# Nanobody mutations against a Herbaspirillum YoeB family toxin

The target was a type II toxin-antitoxin system YoeB family toxin from Herbaspirillum.

Target sequence: MKLLLTPGAAEDLDFWQATDRPFAEKICRILRKLKHGQPLPGHQITQLPLNLHGLNAVRVSAEHRIVFERLRDDIIVHQCRFHI

Starting nanobody (VHH), numbered sequentially along the chain: QVQLVESGGGLVQAGGSLRLSCAASGRTDSVLEMGWFRQAPGKEREFVAAIWLSDGDAYYADSVKGRFTISRDNAKNTVYLQMNSLKPEDTAVYYCAAFESTLENGVLSDYNYWGQGTQVTVSS

Folding the sequences together gives this model.
Amino acid sequence: MKLLLTPGAAEDLDFWQATDRPFAEKICRILRKLKHGQPLPGHQITQLPLNLHGLNAVRVSAEHRIVFERLRDDIIVHQCRFHI
Amino acid sequence: QVQLVESGGGLVQAGGSLRLSCAASGRTDSVLEMGWFRQAPGKEREFVAAIWLSDGDAYYADSVKGRFTISRDNAKNTVYLQMNSLKPEDTAVYYCAAFESTLENGVLSDYNYWGQGTQVTVSS
Repeated sequence: MKLLLTPGAAEDLDFWQATDRPFAEKICRILRKLKHGQPLPGHQITQLPLNLHGLNAVRVSAEHRIVFERLRDDIIVHQCRFHI
Repeated sequence: QVQLVESGGGLVQAGGSLRLSCAASGRTDSVLEMGWFRQAPGKEREFVAAIWLSDGDAYYADSVKGRFTISRDNAKNTVYLQMNSLKPEDTAVYYCAAFESTLENGVLSDYNYWGQGTQVTVSS
């Protein structure tokens, strides 16, 4: 299984690494737990509405989400900054 | 570049204990997680335990839960594996590994750096 960040998600991660390293680590920990199928205690996971079918959001904070989908055996991360 | 050096391996009787150490050096600022893997002769390398360096959150393979404890000393850039109630099946070369958040063509990396290994032999 691979976890892939789209260019937009990679830019979001770069932003956090440059501006808030502890938050970037929080993002990275969630991504690794998703990749390895581990529990995410303290992080609400929500399936997004039908017009975004297959997409999920992990609540990182009040203002920020990780948006991802599962595709075959892989995970595609679309965003790790802001709310949808 | 991160260098990892394992130590503390040796020969021990079944039911005994050993403590492995892994010292990290170089550009360790970006290392988020460190862990242990092991490889027995003729077998594939397998995961043993890992720990997040920022808060000490740890996780283990089912085969070692309750017997092994991973810990860290961030001041020394070192992680430890306390191995109790050792069994002959635990005989292997134990490798330290480190993870930093890097992307290769957009793919989140797995463990980026590896030590050379330390031998653990458990006699029956």

All structures were modelled, and each mutation's effect on binding was computed rather than measured.

## Round 1: E33→D

Binder E33, in CDR1, formed a salt bridge with target R32. Changing it to D brought a large predicted loss, and the starting design remained the parent sequence. The mutant could not be placed reliably on the target. D keeps the charge but is one methylene shorter, so reach probably mattered here.

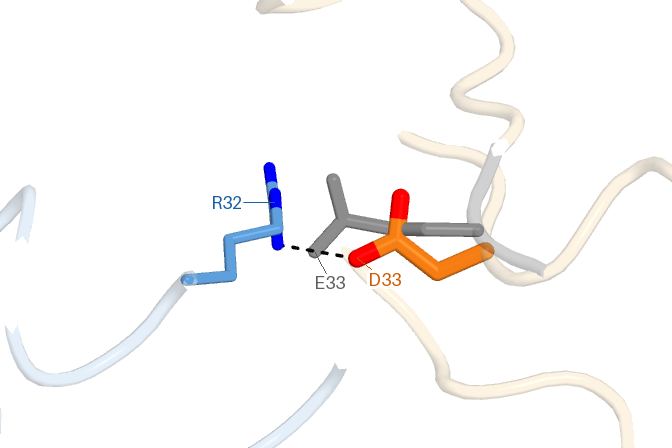
E33→D beside target R32, with the old side chain in gray, the new one in orange and target residues in blue. Throughout, dashed lines are the polar contacts of just the one model drawn; the description keeps to bonds found in a majority of the models.

## Round 2: L32→Q

Binder L32, in CDR1, only grazed target E25 and C28. The predicted effect of Q was negative, and it was dropped. Q32 brushed E25 alone, although binder D110 gained a salt bridge with target K35. A polar amide may have suited this spot less than a hydrophobic side chain.

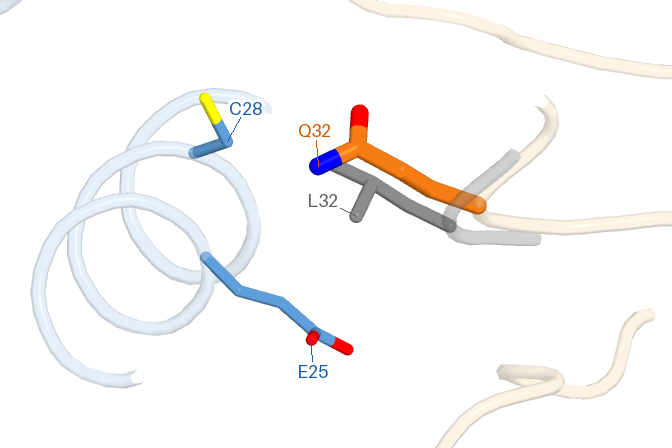
L32→Q with target E25 and C28.

## Round 3: F99→H

In CDR3, binder F99 rested against target R32. H was predicted to diminish binding sharply and was not kept. No dependable binding arrangement emerged, which suggested that a smaller, more polar ring could not replace the phenyl surface.

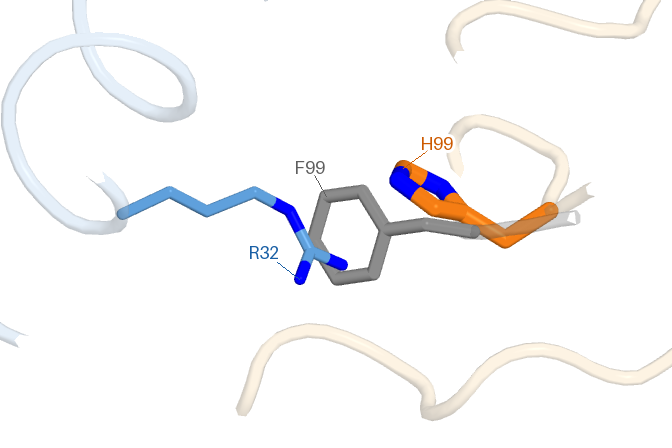
F99→H with target R32.

## Round 4: D55→E

Binder D55, in CDR2, made a salt bridge with target R29. Lengthening it to E gave a predicted loss, so D stayed. E55 kept the bridge and also lay against R29, leaving no evident explanation in the contacts.

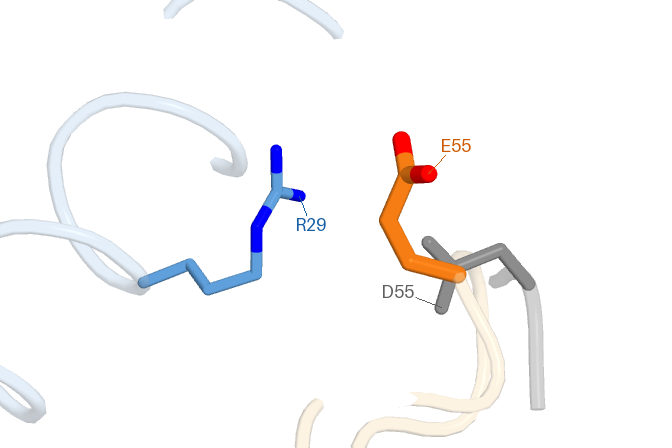
D55→E with target R29.

## Round 5: F99→P

Binder F99, the ring against target R32, was changed to P. This was predicted to be very damaging and was discarded. The resulting complex was too uncertain to interpret. P removes the aromatic surface and constrains the backbone, and either could have unsettled CDR3.

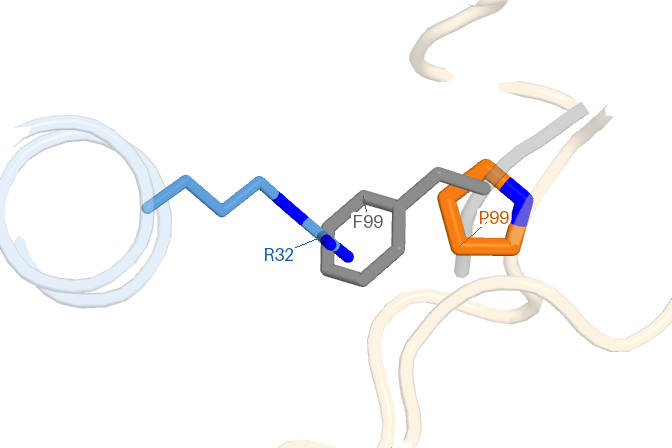
F99→P with target R32.

## Round 6: S101→V

Binder S101, in CDR3, made only faint contact with target Q17 and C28. V was predicted to boost binding and entered the parent sequence. V101 packed against C28, while binder L108 lost its packing with target L31. The branched nonpolar side chain probably covered this patch between the target's helices better than a small hydroxyl.

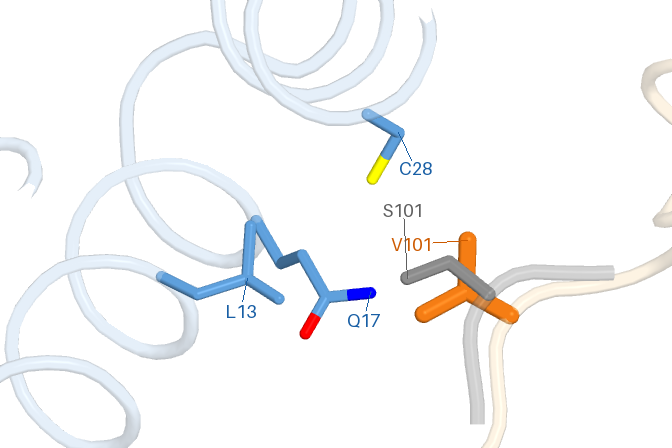
S101→V with target L13, Q17 and C28.

## Round 7: L32→T

In the new parent sequence, binder L32 lightly touched target E25. T was predicted to diminish binding and was set aside. T32 skimmed target R21 and E25, and binder W52 gained contact with target C28. As with Q, lost hydrophobic surface was a plausible cause, though such light contacts offered little evidence.

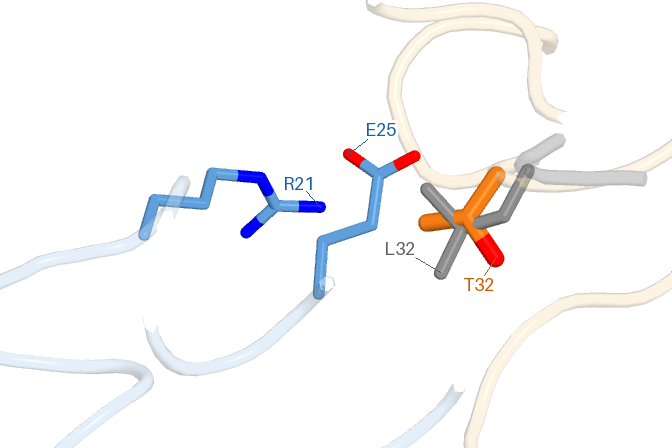
L32→T with target R21 and E25.

## Round 8: L108→I

Binder L108, in CDR3, formed a backbone-to-backbone hydrogen bond with target strand residue L3 and packed against L3 and R32. The predicted effect of I was strongly negative, so L was retained. I108 preserved both interactions with L3 but no longer packed on R32. Since the two residues are isomers, side-chain shape was the likely problem.

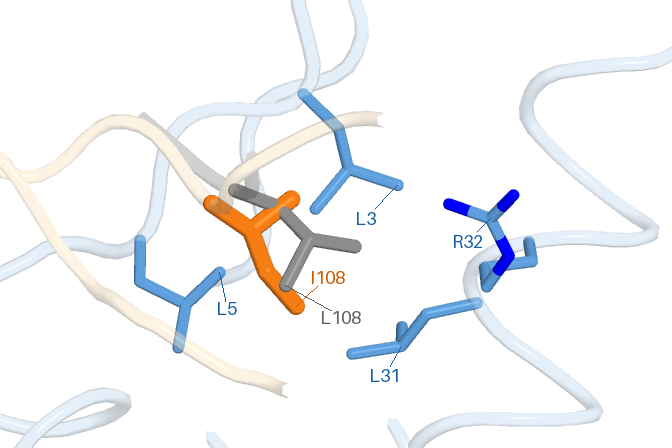
L108→I with target L3, L5, L31 and R32.

## Round 9: Y111→F

Binder Y111, in CDR3, lay against target R32 and hydrogen-bonded to it. Removing the hydroxyl to give F produced a predicted gain, and the mutation was carried forward. F111 hardly touched R32. The contacts did not explain the gain, but the hydrogen bond was apparently dispensable.

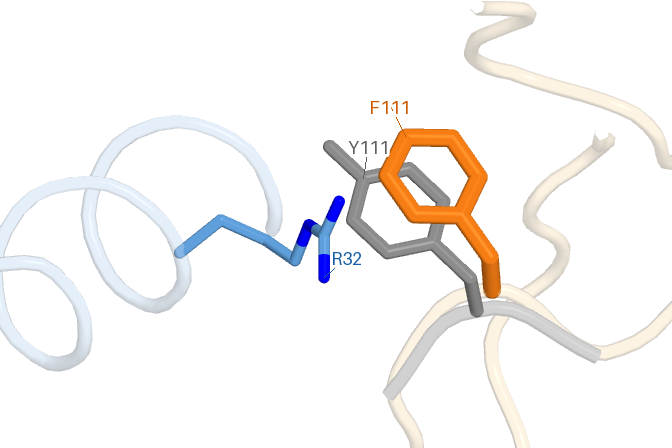
Y111→F with target R32.

## Round 10: L108→V

Binder L108 still paired with the backbone of target L3, and now packed against L3 and L31. V led to a large predicted loss and was rejected.

V108 lost the backbone bond and only grazed its surroundings. Binder L103 came away from target L5 and A10, and binder S54 lost its hydrogen bond to target E25. Binder W52 and Y59 gained contacts with target K33 and H36, respectively. Both I and V branch next to the backbone, so the site probably needed the more distant branching of L.

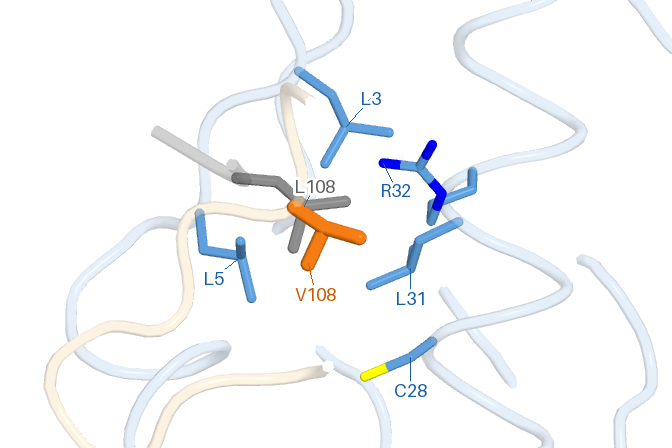
L108→V with target L3, L5, C28, L31 and R32.

## Round 11: S54→Q

Binder S54, in CDR2, hydrogen-bonded to target E25. Q was predicted to be damaging, and the parent sequence was unchanged. Q54 merely brushed E25. Its amide can donate hydrogen bonds, but the longer side chain probably overshot a partner within easy reach of S.

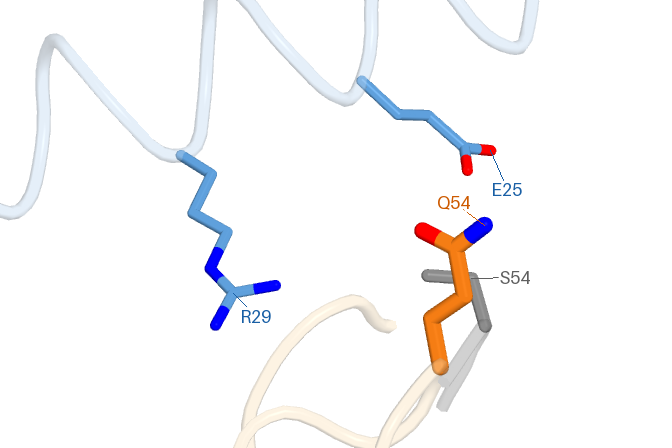
S54→Q with target E25 and R29.

## Round 12: D57→W

Binder D57, in CDR2, formed a salt bridge with target R29 at this stage. W was predicted to be advantageous and joined the parent sequence.

W57 packed against R29, plausibly because a broad indole suits the flat guanidinium group and aliphatic stem of arginine. Binder L32 and S54 also gained packing with target R21, as did binder W52 with target C28. Meanwhile, binder F99 came off target R32 and binder V101 came off C28. The benefit may therefore have come partly from a wider resettling of the interface.

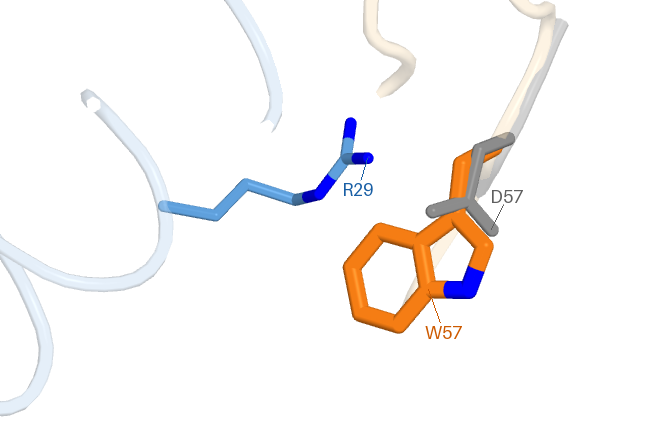
D57→W with target R29, the old binder overlaid on the new pose.

## Round 13: Y59→F

Binder Y59, in CDR2, now hydrogen-bonded to target R32. F was predicted to diminish binding greatly and was not adopted.

F59 lay against target Q38 instead. Binder D29, L32 and S54 lost their interactions with target R21, while binder W57, F99 and V101 gained packing with target K33, R32 and C28, respectively. Unlike the hydroxyl of binder Y111, this one seemed to help hold the nanobody in position.

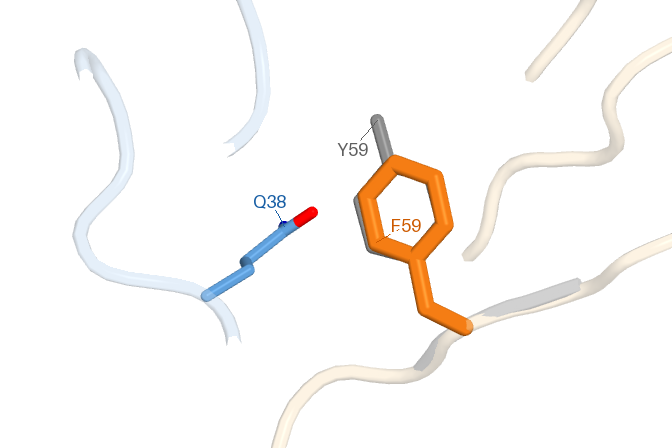
Y59→F with target Q38, the old binder overlaid on the new pose.

## Round 14: D55→E

D55→E was tried again in the updated parent sequence. Binder D55 bridged to target R29 and made a backbone hydrogen bond with target E25, whose like charge lay close by. This time E was predicted to be tolerated, with essentially no change, and D stayed.

E55 kept these relationships and added packing against target P22 and E25. The difference from round 4 suggested that the cost of the longer acid depended on its surroundings.

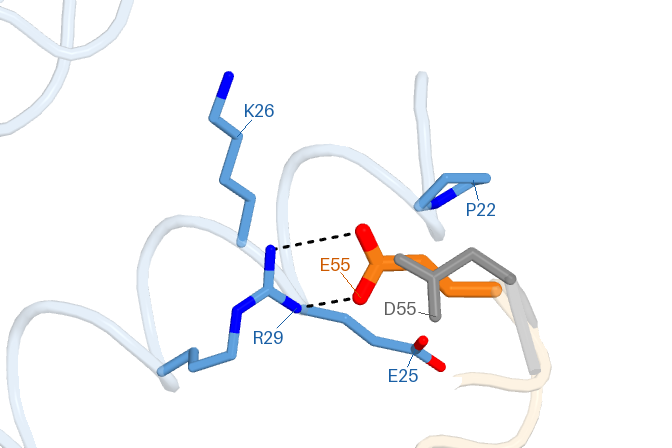
D55→E with target P22, E25, K26 and R29.

## Round 15: F99→Q

Binder F99 now rested against target C28. Q brought a large predicted loss and was left out. As with H and P, no trustworthy pose was obtained. Together, the substitutions pointed to a need for a large nonpolar ring, whether for contacting the target or supporting CDR3.

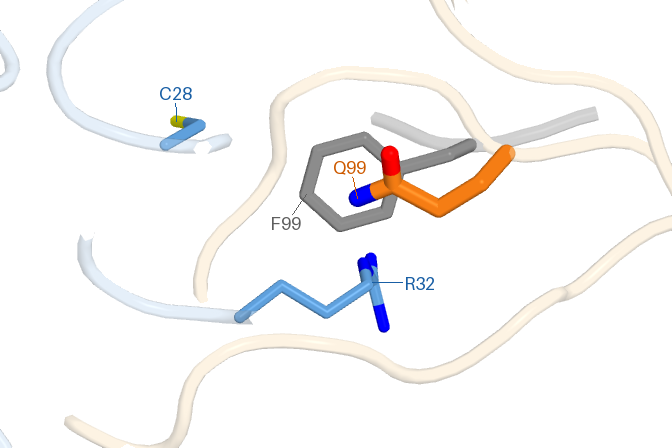
F99→Q with target C28 and R32.

## Round 16: S30→P

Binder S30, in CDR1, made glancing contact with target R21. The predicted effect of P was strongly negative, and S was kept.

P30 touched R21 just as lightly, but binder L32 and S54 lost their packing against it, and S54 also left target P22. Binder L32, W57 and F99 gained packing with target C28, K33 and R32, respectively. P may have constrained CDR1 in a way that shifted its neighbours off R21.

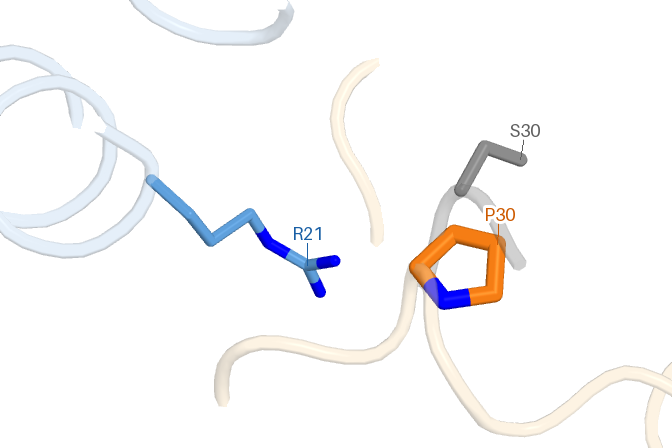
S30→P with target R21.

## Final design: S101→V, Y111→F and D57→W

The best design overall was the parent sequence from round 12. It showed a large predicted gain over the start, and its interface was modelled with confidence.

Final sequence: QVQLVESGGGLVQAGGSLRLSCAASGRTDSVLEMGWFRQAPGKEREFVAAIWLSDGWAYYADSVKGRFTISRDNAKNTVYLQMNSLKPEDTAVYYCAAFEVTLENGVLSDFNYWGQGTQVTVSS

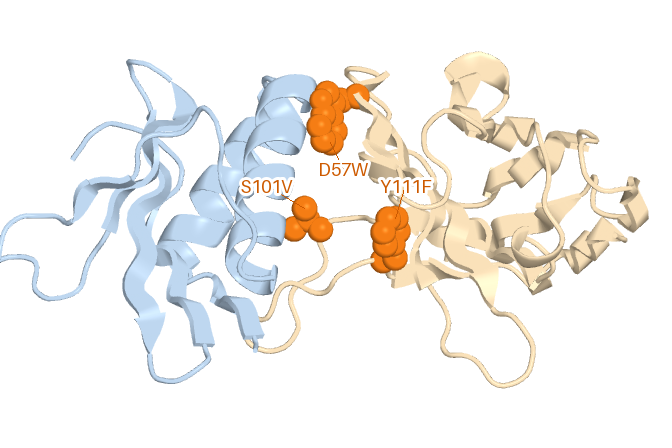
The whole final complex, with the target in pale blue, the binder in pale orange and side chains that differ from the start as orange spheres.

## What this target wants from a binder

Along the target helix running from R21 to H36, the predictions favored well-placed acids combined with aromatic surface. Binder E33 bridged to target R32 and appeared to need its full length. Binder D55 bridged to target R29, with no advantage from E, and binder D110 engaged target K35 and H36. At binder position 57, W was preferred to an acid against R29. Binder W52 spanned target E25, C28, R29 and R32, though it was never varied. Small, polar S was favored at binder 54 for target E25, and Y at binder 59 for its hydrogen bond to R32.

At the target's N-terminal strand, the models relied on backbone pairing from binder G106 and L108 to target L5 and L3, with nonpolar packing from binder L103, V107 and L108. Nearby, they favored hydrophobic side chains: binder F99 against target C28, binder V101 against target L13 and Q17, and F over Y at binder 111.

The predictions argued most strongly against shortening binder E33, replacing F99 with H, P or Q, putting I or V at 108, removing the Y59 hydroxyl, or placing P at 30. They also disfavored polar replacements for binder L32 and a longer side chain at 54.